A phenylalanine on a loop is the landmark of this site on a DUF1905 domain-containing protein, the target for a 63-residue helical minibinder. Every structure and every change in binding described here is computed, and none is measured in the lab.

Target sequence: MYSFTARVWEHEGAGAWHFLSVPEAVADEIEEKYGHRTTGFGAVKVRVRIGGSRWSTSLFPDKGRGTYVLPVKKAVRTAEGLADGSTAAVELEVAM

Starting binder: SAAIRPLLEVADDPDLFDDFAELADRIYDQFVAEYGPNPDIYSDEELIEIIRRIYERIKREDQ

Computed backbone of the complex, before any changes:
């Protein structure tokens, strides 16, 4: 179980994908403990809570930032009032 | 070690697919079926091309 705050950001591209970045200390620990057990395109499966929203998703490695990013889908953003620039309090557990 | 960038290069329709992780899982499942489980043996350019073919197939199937 990990707890942290992070800023939601909108990816610049054709789509309006939104992510938050896992802080470096947390990302380093996750990589050390679980980086060899990834699925998909290097992803780490997680369960996440932000406010009253709980869902399953994945952390994706982001080589440009040296961390993991977590997609924040529209249903969660709508429920929790999150947008580009919002700060979220995140609770996360690796689900592997 | 595959990274998020090939997926972001291709996945351009968040109105059609609003859950990035679910889309990535669908793409990976078809990738494994056609190319095997190891994306790391492909260049980024090859991965983008393969992922685009799979993504376009998924789009057609969802219509």
């Amino acid at each position: 179980m990990y707890s942290f705050t992070a800023r939601v950001w909108e990816h610049e591209g054709a789509g309006a994908w939104h992510f938050l970045s896992v802080p470096e200390a947390v990302a380093d620990e996750i990589e050390e403990k679980y980086g060899h057990r990834t699925t998909g395109f290097g992803a780490v499966k997680v369960r996440v809570r932000i406010g009253g929203s709980r869902w399953s998703t994945s952390l994706f490695p982001d080589k440009g930032r040296g961390t993991y990013v977590l997609p924040v889908k529209k249903a969660v953003r709508t429920a929790e009032g999150l947008a580009d620039g919002s700060t979220a309090a995140v609770e996360l557990e690796v689900a592997m | 070690s595959a990274a998020i960038r090939p997926l972001l290069e291709v996945a351009d329709d968040p109105d059609l697919f609003d859950d990035f992780a679910e889309l990535a899982d669908r793409i990976y499942d078809q990738f494994v079926a056609e190319y095997g489980p190891n994306p790391d043996i492909y260049s980024d350019e090859e991965l983008i091309e393969i992922i685009r073919r799979i993504y376009e197939r998924i789009k057609r199937e969802d219509q």

That landmark is the target's Phe41. The site also includes Phe19, Thr57, Phe60 and Pro71 on strands, and Trp17 on another loop. Each variant is made from the best design so far, called the incumbent, and compared with it. An edit is carried forward only when its variant replaces the incumbent.

Problem: Rate E49A: does it help, hurt or stay neutral?

Solution: E49A is predicted to be neutral. Neither Glu49, in the binder's third helix, nor the alanine replacing it keeps a lasting contact with the target, so the interface has little to lose with the charge.

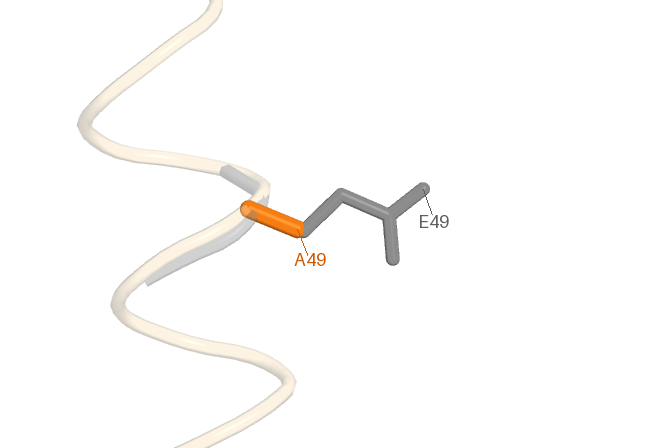
E49A, with the old side chain gray and the new one orange; target residues, blue in close-ups, are too distant to appear here. These views use one predicted model apiece and draw its polar contacts as dashes; the text follows the consensus of the predictions, so the two can differ.

Problem: What impact does I27F have on binding strength?

Solution: Predicted binding strength decreases. Like Ile27, the new phenylalanine in the binder's second helix rests against target Phe41. Elsewhere, binder Leu7 leaves Phe41 and binder Asp19 trades its salt bridge to target Lys73 for a hydrogen bond to Thr57, while binder Arg5 pairs with target Asp62. The ring may be too bulky for the cluster around Phe41.

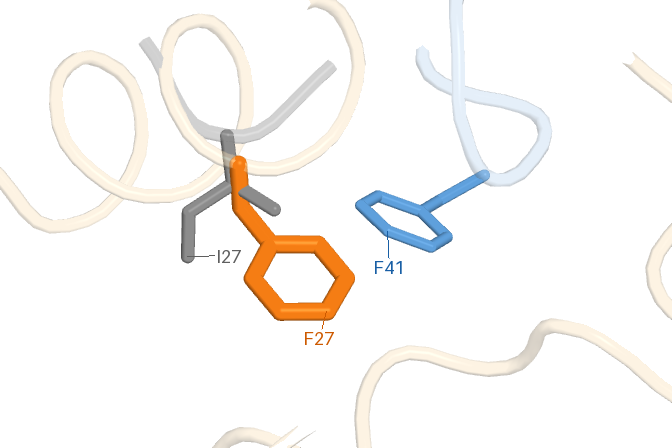
I27F beside target Phe41.

Problem: A quick check on F20N: gain, loss or wash?

Solution: A large predicted loss. Phe20, in the binder's second helix, nestles among target Trp17, Phe19, Phe60 and Pro71, whereas Asn20 only grazes Trp17 and Lys73. The binder shifts, and its Ala21 loses target Thr57 and Phe60. A small polar amide probably cannot fill this hydrophobic pocket.

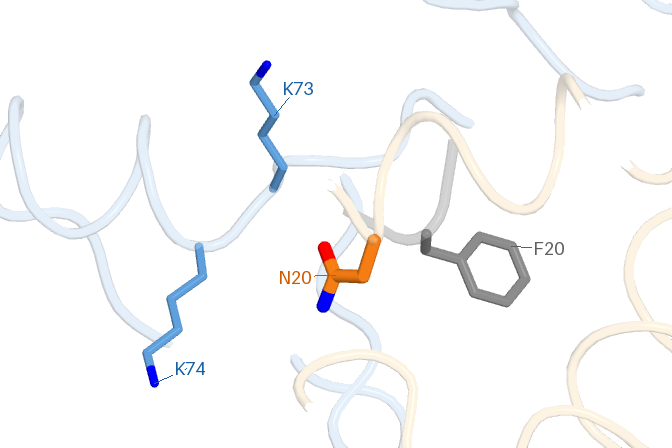
F20N with target Lys73 and Lys74, the old binder overlaid on the new pose.

Problem: Where does the F20Y variant land relative to the incumbent?

Solution: On par, by prediction. Tyr20 keeps the phenylalanine's contacts with target Trp17, Phe19, Phe60 and Pro71, suggesting that the pocket accepts the same ring with a hydroxyl added. Among other rearrangements, binder Asp15 gains a salt bridge to target Lys74, while the one from binder Asp19 to target Lys73 disappears.

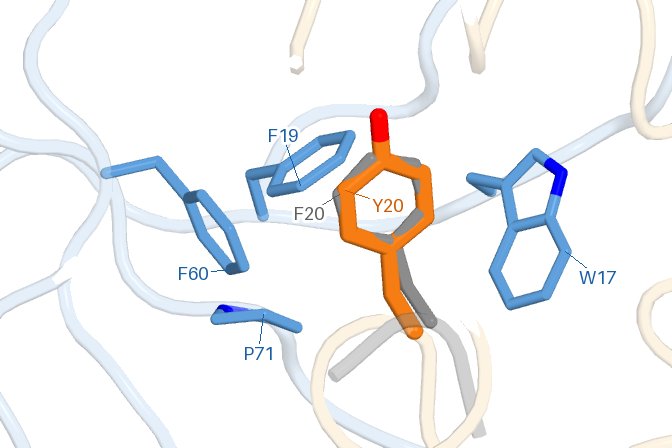
F20Y among target Trp17, Phe19, Phe60 and Pro71.

Problem: Would I27V make the binder better?

Solution: Probably not; predicted binding looks unchanged. Valine is a carbon shorter than isoleucine but still reaches target Phe41. Binder Leu7 and Ile51 both lose touch with that ring at no evident cost, so Leu7's departure from Phe41 is unlikely to explain the I27F result alone.

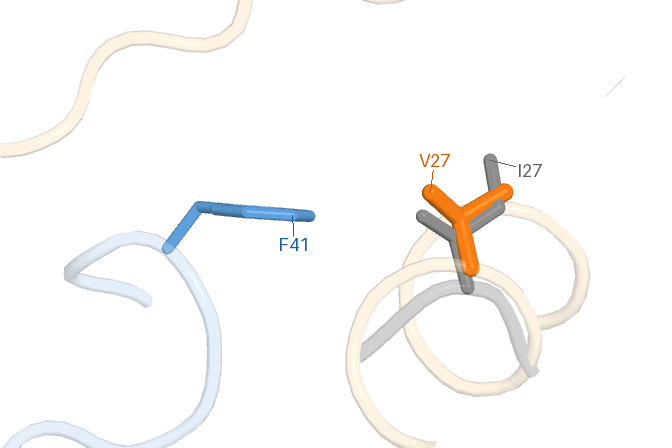
I27V beside target Phe41.

Problem: What is E9A likely to do to binding?

Solution: Likely nothing, the prediction says. Position 9 lies in the binder's first helix and has no stable partner on the target as either glutamate or alanine. A residue can belong to an interface helix without taking part in the interface.

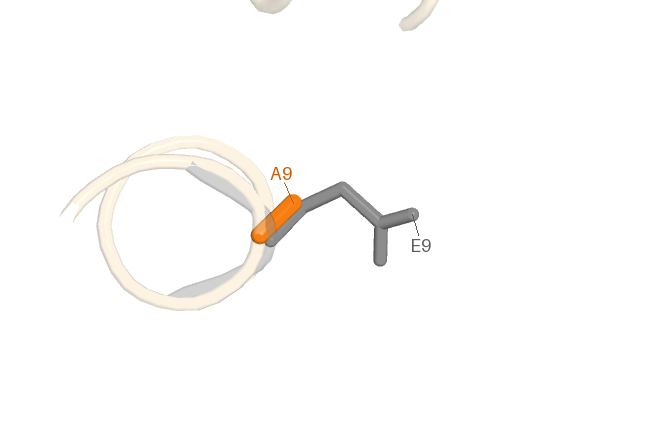
E9A, with no target residue near enough to draw.

Problem: How does A2Q rate: helpful, harmful or neutral?

Solution: Neutral in the prediction. Ala2, in the binder's opening loop, only brushes target Phe41 and Pro61. The longer glutamine lies against Pro61 and Lys63, and binder Asp12 picks up target Ala14. The added contact brings no clear benefit, perhaps because a chain end is mobile.

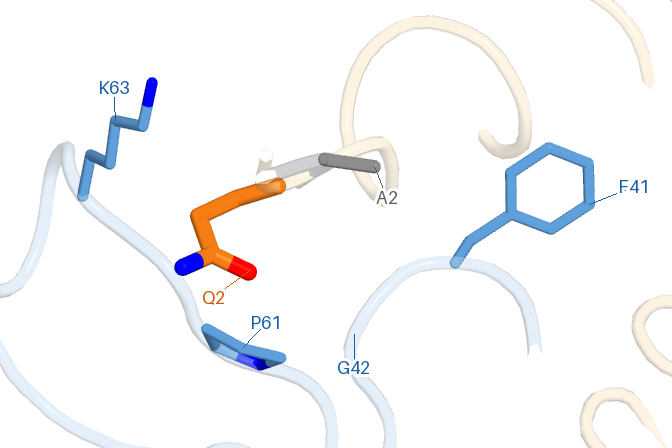
A2Q with target Phe41, Gly42, Pro61 and Lys63.

Problem: How does Q30R affect binding strength?

Solution: Computed binding strength is unaffected. The edit adds a positive charge to the binder's second helix, but neither Gln30 nor Arg30 engages the target consistently. The starting design is still the incumbent.

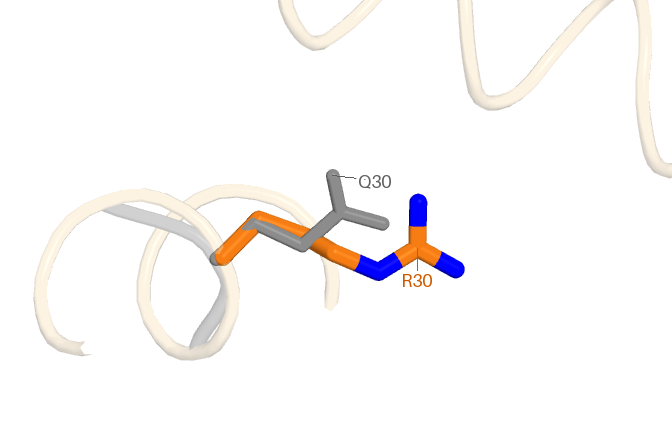
Q30R, with no target residue within drawing range.

Problem: Is F20W a gain, a loss or a wash?

Solution: A large loss, as modelled. Trp20 meets the same target residues as Phe20, namely Trp17, Phe19, Phe60 and Pro71. However, binder Leu7 loses target Phe41, and binder Leu8 loses target Trp17. Since tyrosine is tolerated, the likely trouble is the wider double ring, which may disturb the surrounding fit.

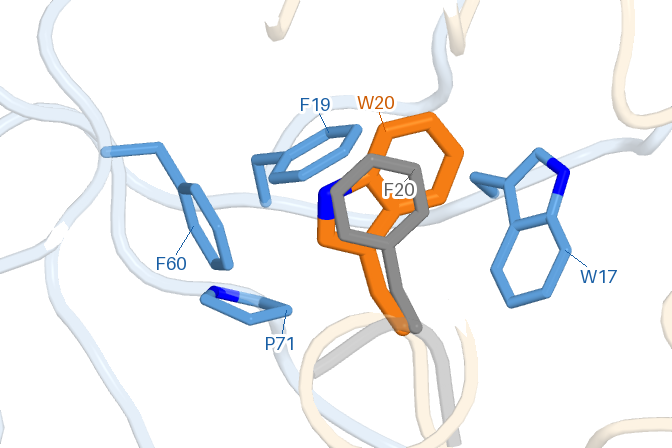
F20W among target Trp17, Phe19, Phe60 and Pro71.

Problem: Where does A21V stand against the incumbent?

Solution: Below it, by prediction. Ala21, in the binder's second helix, faces target Thr57 and Phe60. Valine keeps both and also touches Ser58. If the helix already lies close to these strand residues, the extra contact may reflect crowding by the branched side chain.

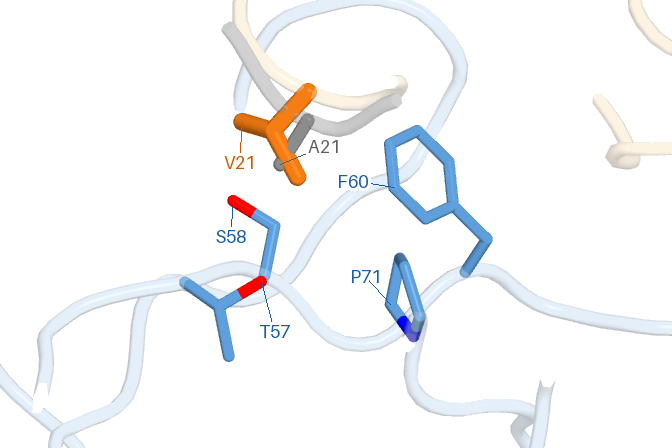
A21V with target Thr57, Ser58, Phe60 and Pro71.

Problem: Would P39L improve the binder?

Solution: Probably not; modelled binding is about the same. Pro39 sits in the loop between the binder's second and third helices and touches target Phe41. Leucine does likewise, so proline's rigid ring seems unnecessary for this contact.

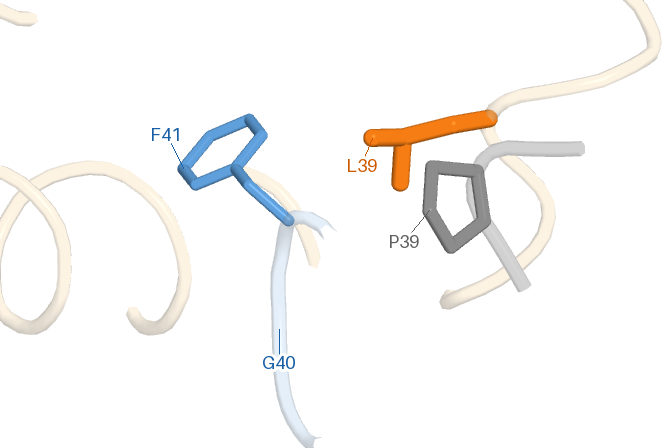
P39L beside target Gly40 and Phe41.

Problem: What is A21L expected to do to binding?

Solution: It is expected to diminish it greatly. Leu21 contacts target Thr57 and Phe60, as alanine does, but the salt bridges from binder Asp19 and Asp25 to target Lys73 and Lys45 both break. Binder Arg5 pairs with target Asp62 yet also nears the like-charged Arg65. The longer side chain plausibly props the helix away from the target.

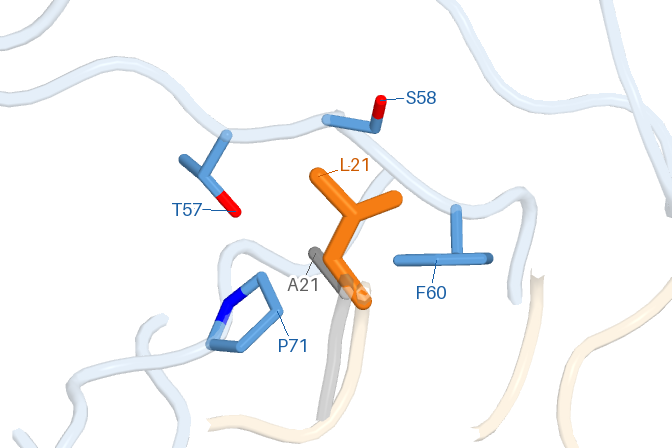
A21L with target Thr57, Ser58, Phe60 and Pro71.

Problem: Rate L7A: does it help, hurt or make no difference?

Solution: It hurts predicted binding. Leu7 reaches from the binder's first helix to target Phe41 and Phe60, while alanine holds on to neither. Binder Asp19 also loses target Lys73. The neutral F20Y variant gives up that bridge and Leu7's contact with Phe41 too, so the cost here may come from also uncovering Phe60.

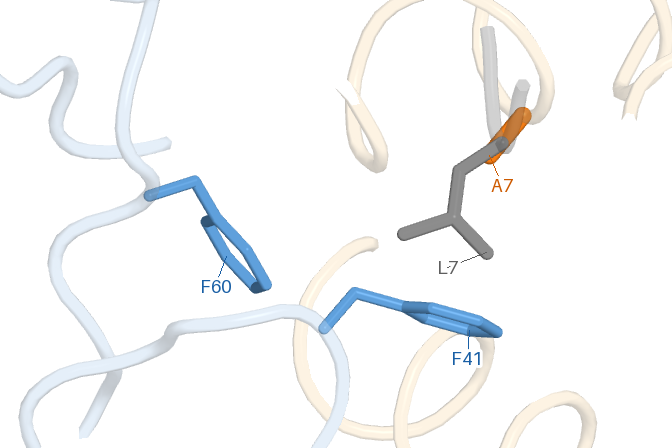
L7A with target Phe41 and Phe60.

Problem: What is the impact of P39A on binding strength?

Solution: Predicted binding strength holds steady. Even alanine preserves this binder loop's contact with target Phe41, and binder Asp12 gains target Ala14. With proline, leucine and alanine faring alike, the position appears undemanding about size.

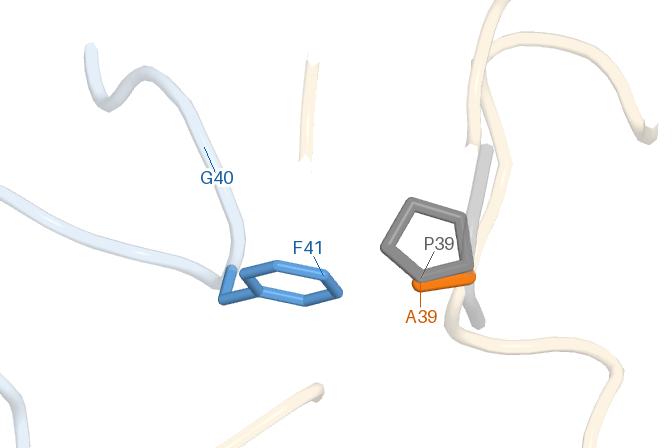
P39A beside target Gly40 and Phe41.

Problem: A quick check on A21I: gain, loss or wash?

Solution: A large computed loss. Isoleucine adds target Ser58 and Pro71 to alanine's partners, Thr57 and Phe60. As with leucine, though, binder Asp19 and Asp25 lose their salt bridges and binder Pro14 leaves target Ala16. All three larger side chains do worse than alanine, which suggests room for little more than a methyl group.

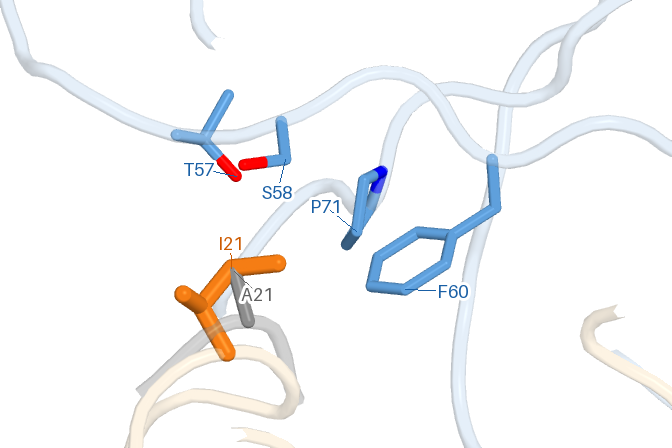
A21I with target Thr57, Ser58, Phe60 and Pro71.

Problem: Where does the I27Y variant fall relative to the incumbent?

Solution: Below it in predicted binding. Tyr27 retains the contact with target Phe41, but binder Ile4 loses target Phe19, binder Leu7 loses Phe41, and binder Asp19 again swaps target Lys73 for Thr57. Both aromatic edits here do worse while valine is tolerated, pointing to excess bulk.

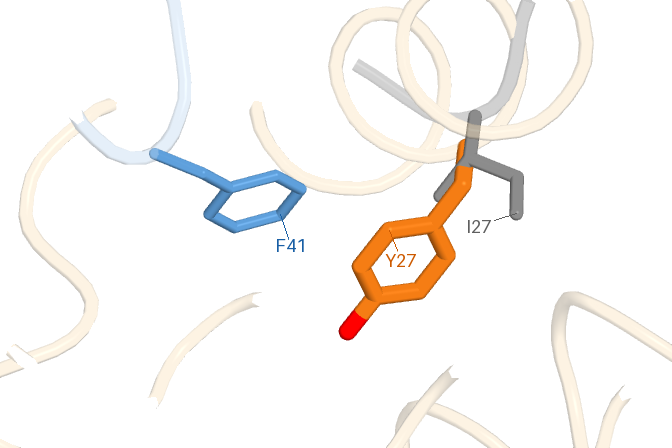
I27Y beside target Phe41.

Problem: Would A11F make the binder better?

Solution: Probably, yes: predicted binding improves, and this variant becomes the incumbent. Ala11, in the loop after the binder's first helix, leans on target Trp17 and hydrogen-bonds to it through the backbone. Phe11 keeps both interactions, while binder Leu8 and Leu23 lose contact with Trp17. No new partner explains the gain, but a phenyl ring may cover the flat indole better than a methyl group can.

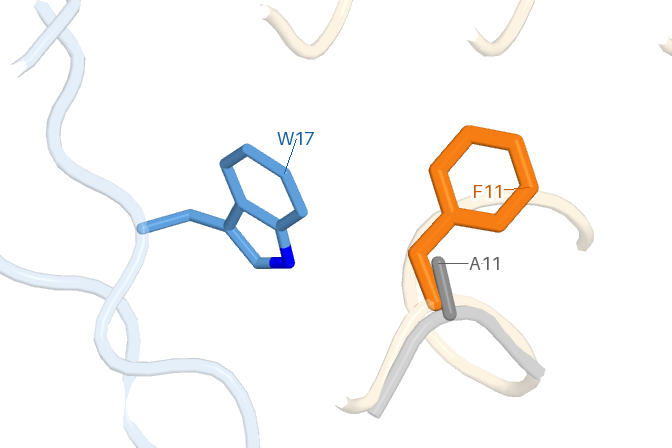
A11F beside target Trp17.

Problem: What is F11N likely to do to binding?

Solution: It is predicted to diminish it, so Phe11 stays. Asn11 still touches target Trp17, but its backbone hydrogen bond goes to target Gly15 instead. Binder Leu23 regains Trp17, while binder Pro14 loses it, binder Leu7 loses target Phe60, and binder Ile4 loses its backbone bond to target Pro61. A small amide is probably a poorer match for the indole than an aromatic ring.

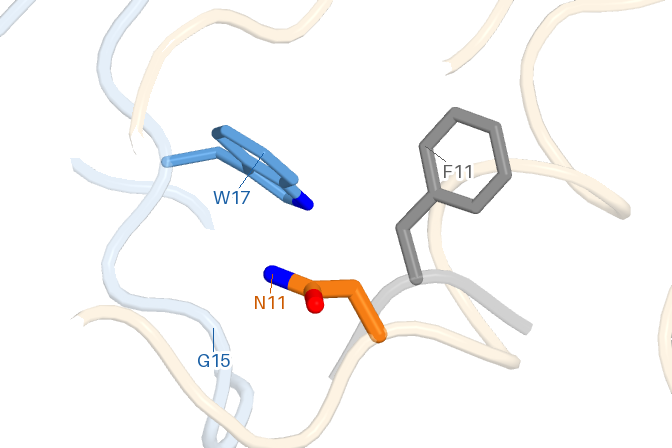
F11N with target Gly15 and Trp17.

Problem: How does I4L rate: helpful, harmful or neutral?

Solution: Helpful, by prediction, and the variant takes over as incumbent. Ile4, in the binder's first helix, contacts target Phe19, Phe60 and Asp62 and shares a backbone hydrogen bond with Pro61. Leu4 gives up that bond, keeps the other contacts and reaches Val69. Nearby, binder Ser1 forms a backbone hydrogen bond with target Gly42, and binder Ala2 and Ala3 meet target Lys63 and Phe41, respectively. Leucine branches farther from the backbone than isoleucine, which may let this end of the binder settle more snugly.

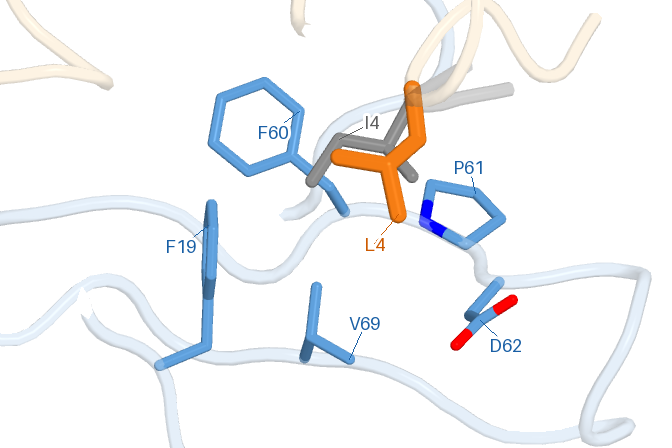
I4L with target Phe19, Phe60, Pro61, Asp62 and Val69.

The best design overall is I4L/A11F, which is predicted to bind better than the start and has a confidently modelled interface.

Final binder: SAALRPLLEVFDDPDLFDDFAELADRIYDQFVAEYGPNPDIYSDEELIEIIRRIYERIKREDQ

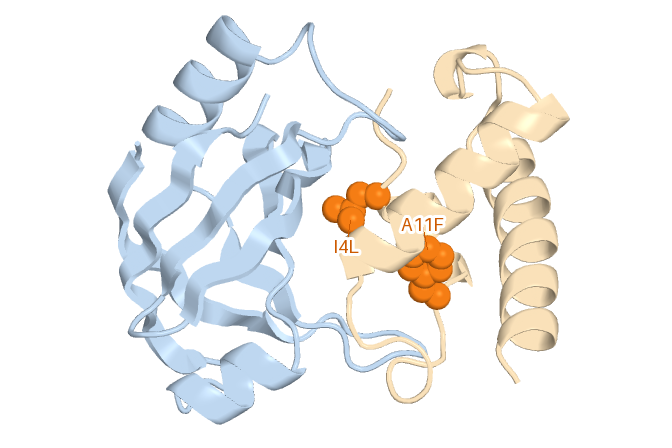
The whole final complex, with the target pale blue, the binder pale orange and the I4L/A11F side chains as orange spheres.

The predictions favor a binder that covers the target's aromatic residues with hydrophobic side chains of closely matched size. Binder position 20 suits phenylalanine or tyrosine, seated among target Trp17, Phe19, Phe60 and Pro71. Position 21 does best as alanine against target Thr57 and Phe60. Leucine is preferred at position 4, where it reaches target Val69, and at position 7, where it spans target Phe41 and Phe60. At position 11, phenylalanine is the best partner tried for target Trp17.

Around target Phe41, the predictions favor isoleucine or valine at binder position 27. Binder Tyr28, Phe31 and Ile51 also line that ring, and binder Asp19 and Asp25 pair with target Lys73 and Lys45, though no edit tests these residues directly. Binder positions 2, 9, 30, 39 and 49 tolerate the edits tried without benefiting from them.

What the predictions advise against in the binder is a larger branched side chain at 21, tryptophan at 20, an aromatic ring at 27, asparagine in place of the ring at 11 or 20, and trimming Leu7 to alanine. On this target, a side chain's fit appears to matter more than how many residues it touches.